# A nanobody against ComA operon protein 2

Let's begin with the surface our nanobody covers on ComA operon protein 2, from Actinomycetota. It consists of several strands and two stretches of loop, with both greasy and polar side chains on offer.

Here is the target, possibly one domain of the protein: MEIDPKNFPRDGFLELLGVEVIDLTPERCEVRLEINDTHHQPYGIVHGGVYCTLAESAASVGAVMAIGGKPAVGMSNHTDFLRSMREGTITAVATPIHVGRSSQLWEVDMTDQEGRKVAQSKVRLFNLPDGVAD

And here is the starting nanobody: EVQLVESGGGVVQPGGSLRLSCAASGSTISTNVMAWYRQAPGKQRELVALIFPDGRIISADSVKGRFTISRVNAKDTVYLQMNSLRPEDTALYYCYMLEVEGESEYDYWGQGTLVTVSS

Every structure and binding outcome here is a computer prediction, with nothing measured. Numbering runs sequentially along each chain, without an antibody scheme. A script chooses the swaps, always in the binder, and we compare each variant with the best design so far, the reference.

## The binder loops over the strands

We start with V33→I + R56→Y + E103→N, and predicted binding is greatly reduced. In the reference, V33 in CDR1 rests on target M75 and F126, R56 in CDR2 hydrogen-bonds to the target's G74 backbone, and E103 in CDR3 lies against target I97. The variant has no reliable placement, so we cannot tell which of these gives way.

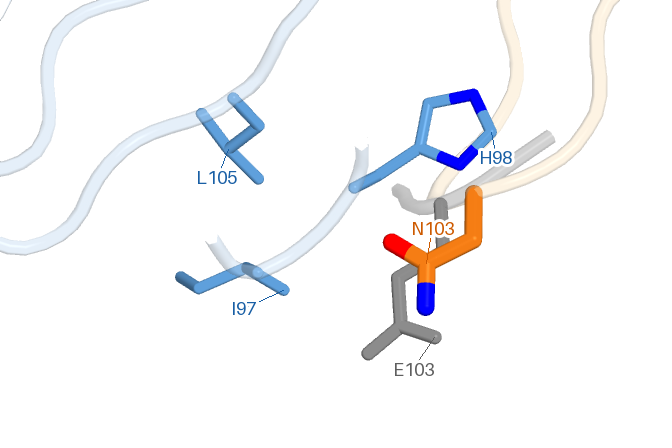
E103→N near target I97, H98 and L105, with the old side chain gray, the new one orange and the target blue. In every panel, a dashed line is a polar contact in that particular model; a bond that most other predictions lack is treated as absent in the text.

F52→W + I58→V, both in CDR2, is predicted to bind far worse. F52 covers target V73, M75 and F126, while I58 meets target L128. The larger ring may crowd its patch, or valine may fall short, but the new complex is too uncertain to say.

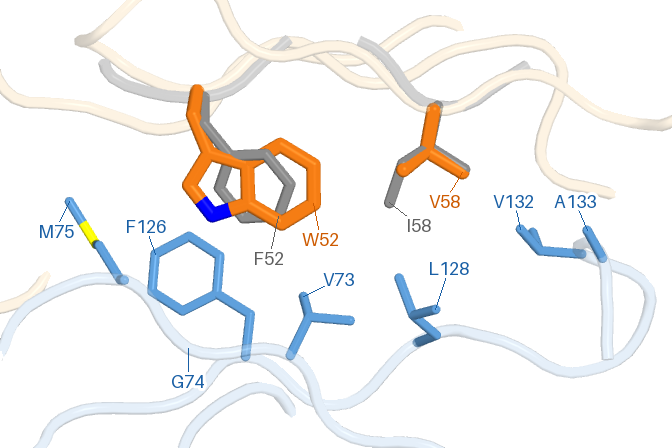
F52→W + I58→V near target V73, M75, F126 and L128.

## CDR3 and the C-terminal loop

With L98→W + V100→A + D107→E, all in CDR3, predicted binding is improved. Leucine touches target S102 and F126, whereas the broader tryptophan spans M75, S103, R124 and F126. Alanine keeps valine's contact with target R124. Glutamate preserves the hydrogen bond to target S102 and, being one carbon longer than aspartate, also reaches target R101 for a salt bridge. Wider coverage and charge pairing could both contribute, and all three swaps enter the reference.

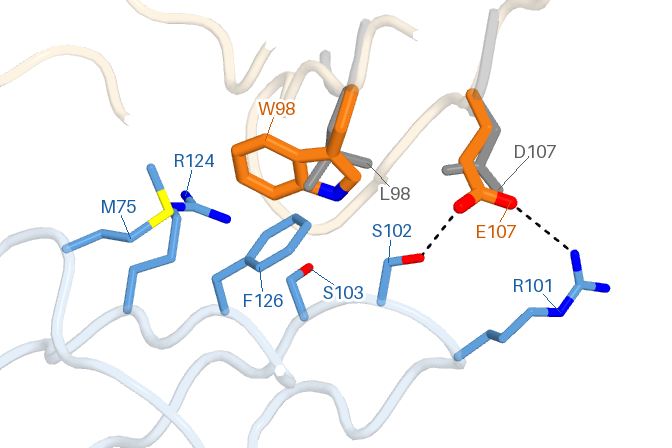
L98→W + D107→E among target M75, R101, S102, R124 and F126.

Next, I58→W + Y96→I is predicted to stabilize the complex. Position 58 goes from touching target L128 and V132 to V132 alone, and position 96, at the base of CDR3, loses its hydrogen bond to target S102. Those losses hardly explain a gain. The cause may lie elsewhere: binder W98 trades target M75 for S102 and P129, and binder E103 gains a backbone hydrogen bond to target H98. We carry both swaps forward.

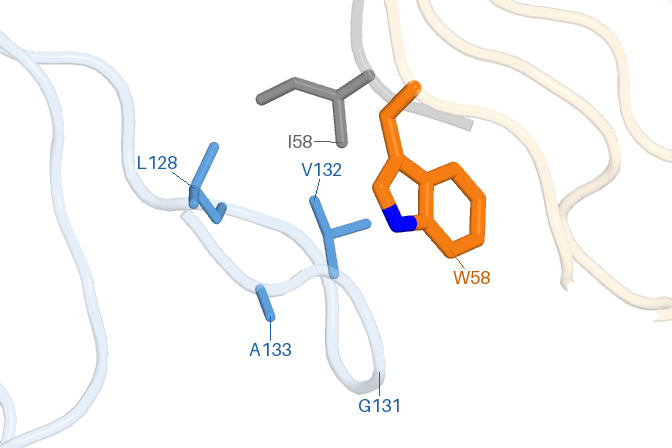
I58→W beside target L128, G131, V132 and A133.

## The polar loop and the hydrophobic patch

V33→M + R56→T + E105→T sharply reduces predicted binding. V33 sits on the target's M75 and F126, and R56 now only grazes target G74. But look at E105 in CDR3: it hydrogen-bonds to target H98 and S103, and to the backbone of R101, S102 and S103. Threonine is short and uncharged, and probably cannot sustain that network, though we have no trustworthy structure to check.

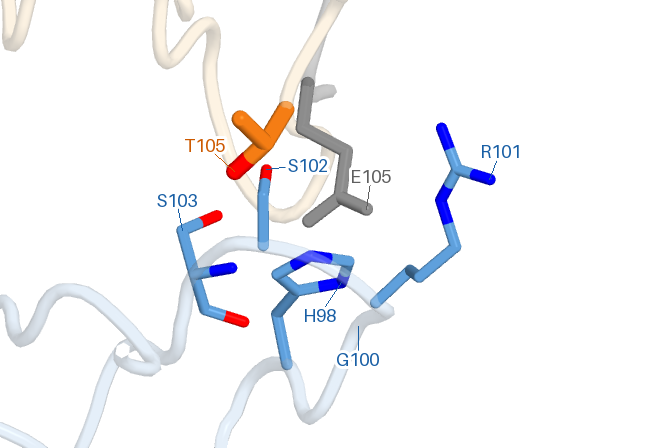
E105→T overlaid on the reference pose, near target H98 and G100 to S103.

For P53→I + E105→K, the prediction is much weaker binding, with no dependable docking. P53 in CDR2 leans on target M75, and isoleucine would relax its backbone constraint. Lysine brings a positive hydrogen-bond donor to a site that seems arranged for an acceptor.

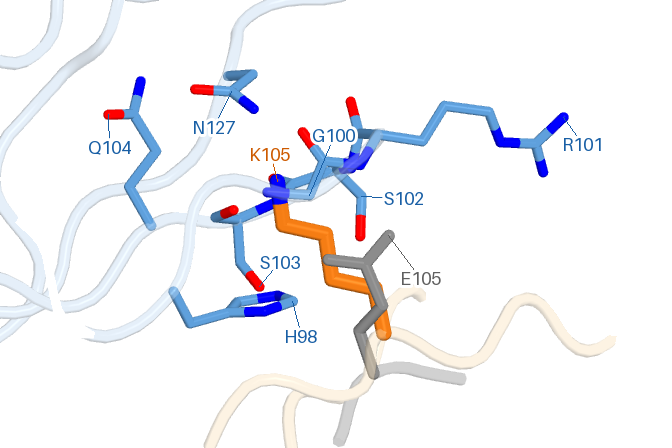
E105→K overlaid on the reference pose, near target H98, R101, S102 and S103.

V33→I + L50→Q + G102→L is predicted to destabilize the complex severely, and its geometry is unresolved. Isoleucine adds bulk over target M75 and F126, and glutamine makes CDR2's contact with target P129 polar. G102 in CDR3 bonds through its backbone to target R124, perhaps in a conformation that suits leucine poorly.

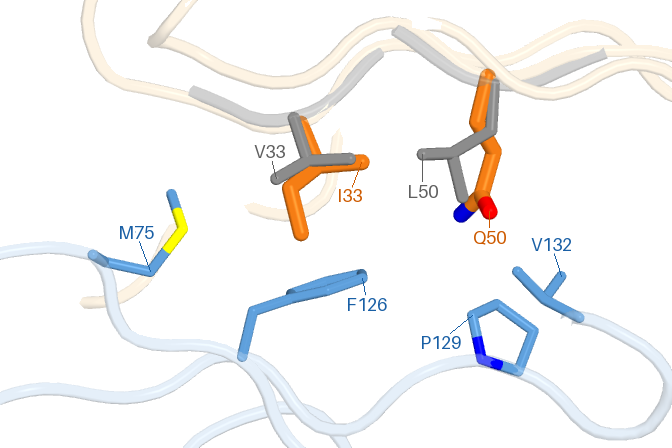
V33→I + L50→Q overlaid on the reference pose, near target M75, F126, P129 and V132.

Now V33→L + E101→V: predicted binding drops steeply, and no convincing complex emerges. E101 in CDR3 only brushes target R124, though its charge may still count. Every enlargement of V33 so far has fared badly, which hints at limited room over target M75 and F126, but each comes with other swaps.

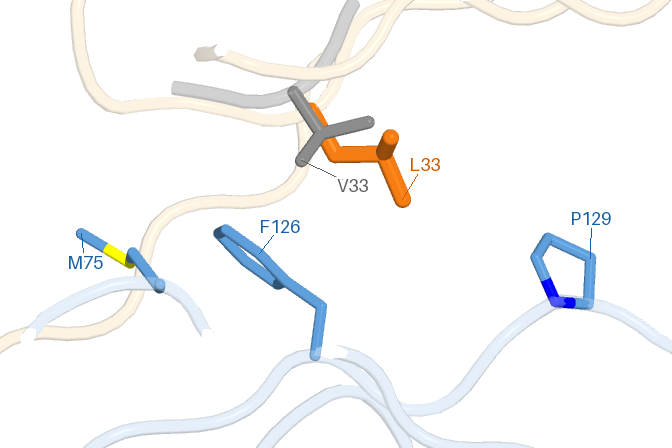
V33→L near target M75, F126 and P129.

V33→P + F52→L is predicted to bind better. Proline keeps valine's contacts with target M75 and F126. Leucine holds on to target V73 and F126, giving up the phenylalanine's reach to M75 and L128. With no new contacts to point to, we can only infer that a stiffer CDR1 or a less crowded fit helps. This pair joins the reference.

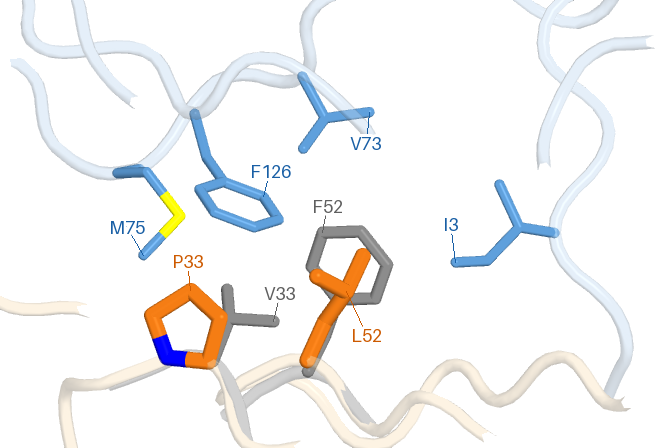
V33→P + F52→L near target V73, M75 and F126, with the old binder overlaid on the new pose.

With P33→R + P53→K, predicted binding is heavily reduced. Both prolines touch target M75, and P33 also meets F126. The variant cannot be placed with confidence, plausibly because long, charged chains are costly to bury against those nonpolar residues.

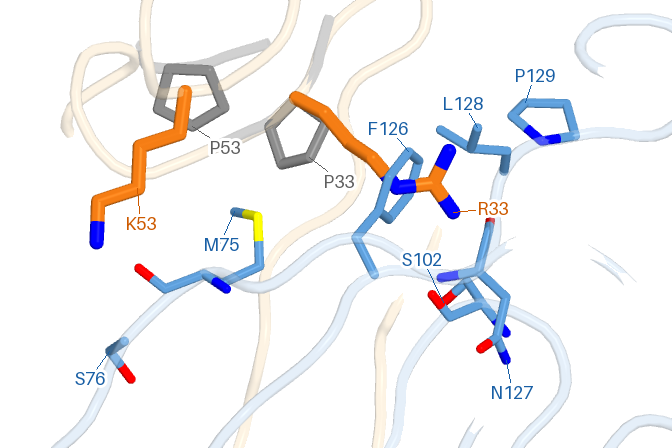
P33→R + P53→K overlaid on the reference pose, near target M75 and F126.

## CDR2 and CDR3 across the site

R56→K + I57→V + E105→R is predicted to bind much worse, leaving no credible arrangement to inspect. The two CDR2 swaps are conservative: R56 only skims target V73, and I57 has no lasting contact. Suspicion therefore falls on reversing the charge of E105, beside target H98 and the R101 to S103 backbone.

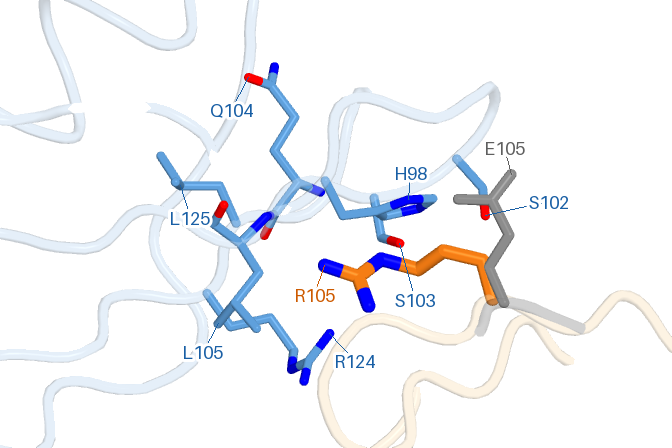
E105→R overlaid on the reference pose, near target H98, S102, S103 and R124.

P33→N + P53→E + G102→P brings a large fall in predicted binding, and the placement is again uncertain. Two polar side chains replace the prolines on target M75. Proline at 102 also removes a backbone NH and restricts the loop, either of which could upset the hydrogen bond to target R124.

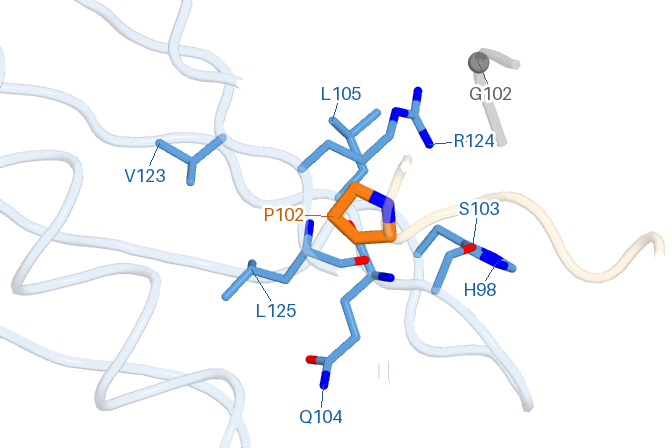
G102→P overlaid on the reference pose, near target H98, L105 and R124.

Take L50→E + R56→V + E105→S, which is predicted to destabilize the complex greatly. L50 now lies against target V132, an unpromising neighbour for a carboxylate, while R56 is marginal. Serine is probably too short for E105's hydrogen bonds. Without a reliable structure, we cannot divide the blame.

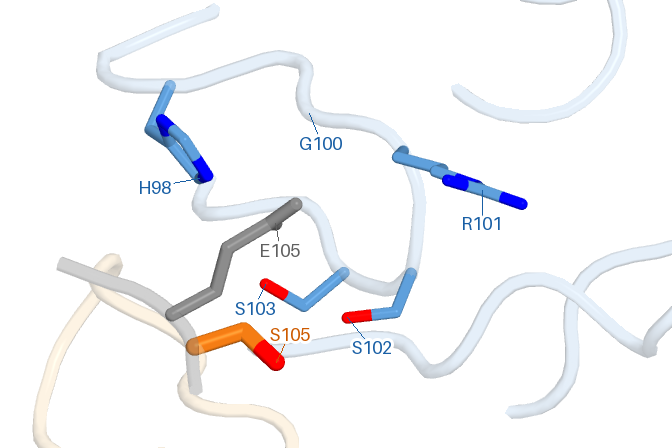
E105→S overlaid on the reference pose, near target H98 and G100 to S103.

For I57→L + W98→N, predicted binding is reduced. Position 57 stays clear of the target with either side chain. Tryptophan spans target S102, F126 and P129, but asparagine retains only F126. The lost coverage is the likely cause, despite new contacts from binder L50 to target F126 and binder W58 to target G131.

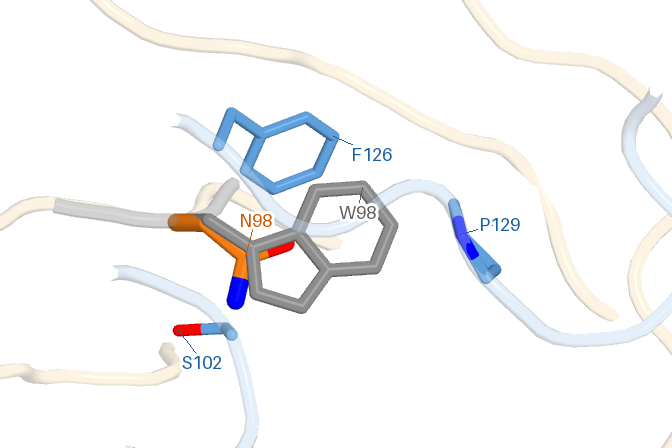
W98→N beside target S102, F126 and P129.

P33→V + W58→I + W98→L is predicted to bind far worse. These restore three starting residues, and the binder shifts on the target. Valine keeps target M75 and F126, and isoleucine adds L128 to V132, but leucine at 98 loses S102 and P129. Binder L47 and L50 also gain contacts, so touching more residues need not mean a better fit.

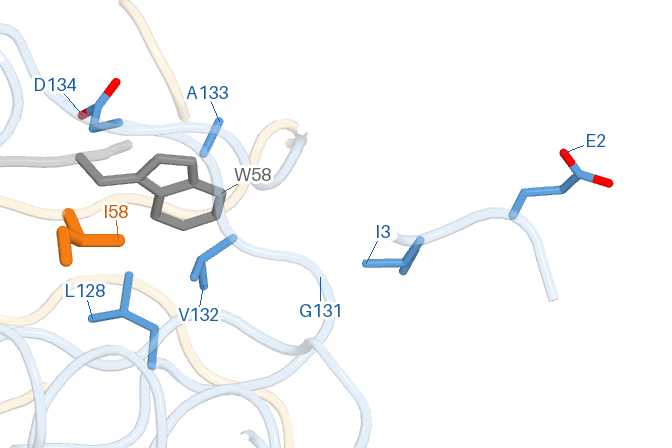
W58→I beside target L128, G131, V132 and A133.

## What this surface wants

The best design carries V33→P + F52→L + I58→W + Y96→I + L98→W + V100→A + D107→E. It is predicted to bind far better than the start, with a confidently modelled interface.

Its sequence is: EVQLVESGGGVVQPGGSLRLSCAASGSTISTNPMAWYRQAPGKQRELVALILPDGRIWSADSVKGRFTISRVNAKDTVYLQMNSLRPEDTALYYCIMWEAEGESEYEYWGQGTLVTVSS

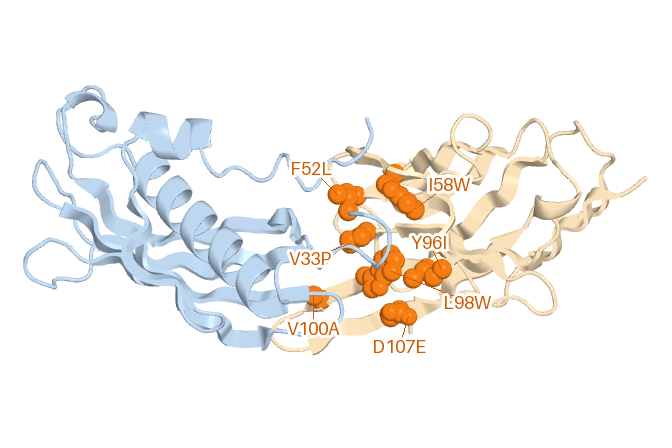
The final complex, with the target pale blue, the binder pale orange and side chains that differ from the start as orange spheres.

No swap is tested alone, so these lessons are inferences. Over target V73, M75 and F126, the predictions favor compact nonpolar side chains: binder P33, L52 and P53. They favor a broad aromatic at binder 98, spanning target S102, F126 and P129. Along the target's C-terminal loop they favor hydrophobic cover, with framework L47 on P129, and L50 and W58 on V132.

On the polar side, they favor glutamate at binder 105, bonding to target H98, S103 and the R101 to S103 backbone. Small A100 and G102 suit the approach to target R124, and binder E103 lies along target I97 and H98. The salt bridge from binder E107 is not among the final contacts, so it is a less secure guide.

The predictions argue against bulk at binder 33, polar or charged groups at 33, 50 and 53, and shrinking W98. They also argue against replacing G102, or exchanging E105 for anything short or positive.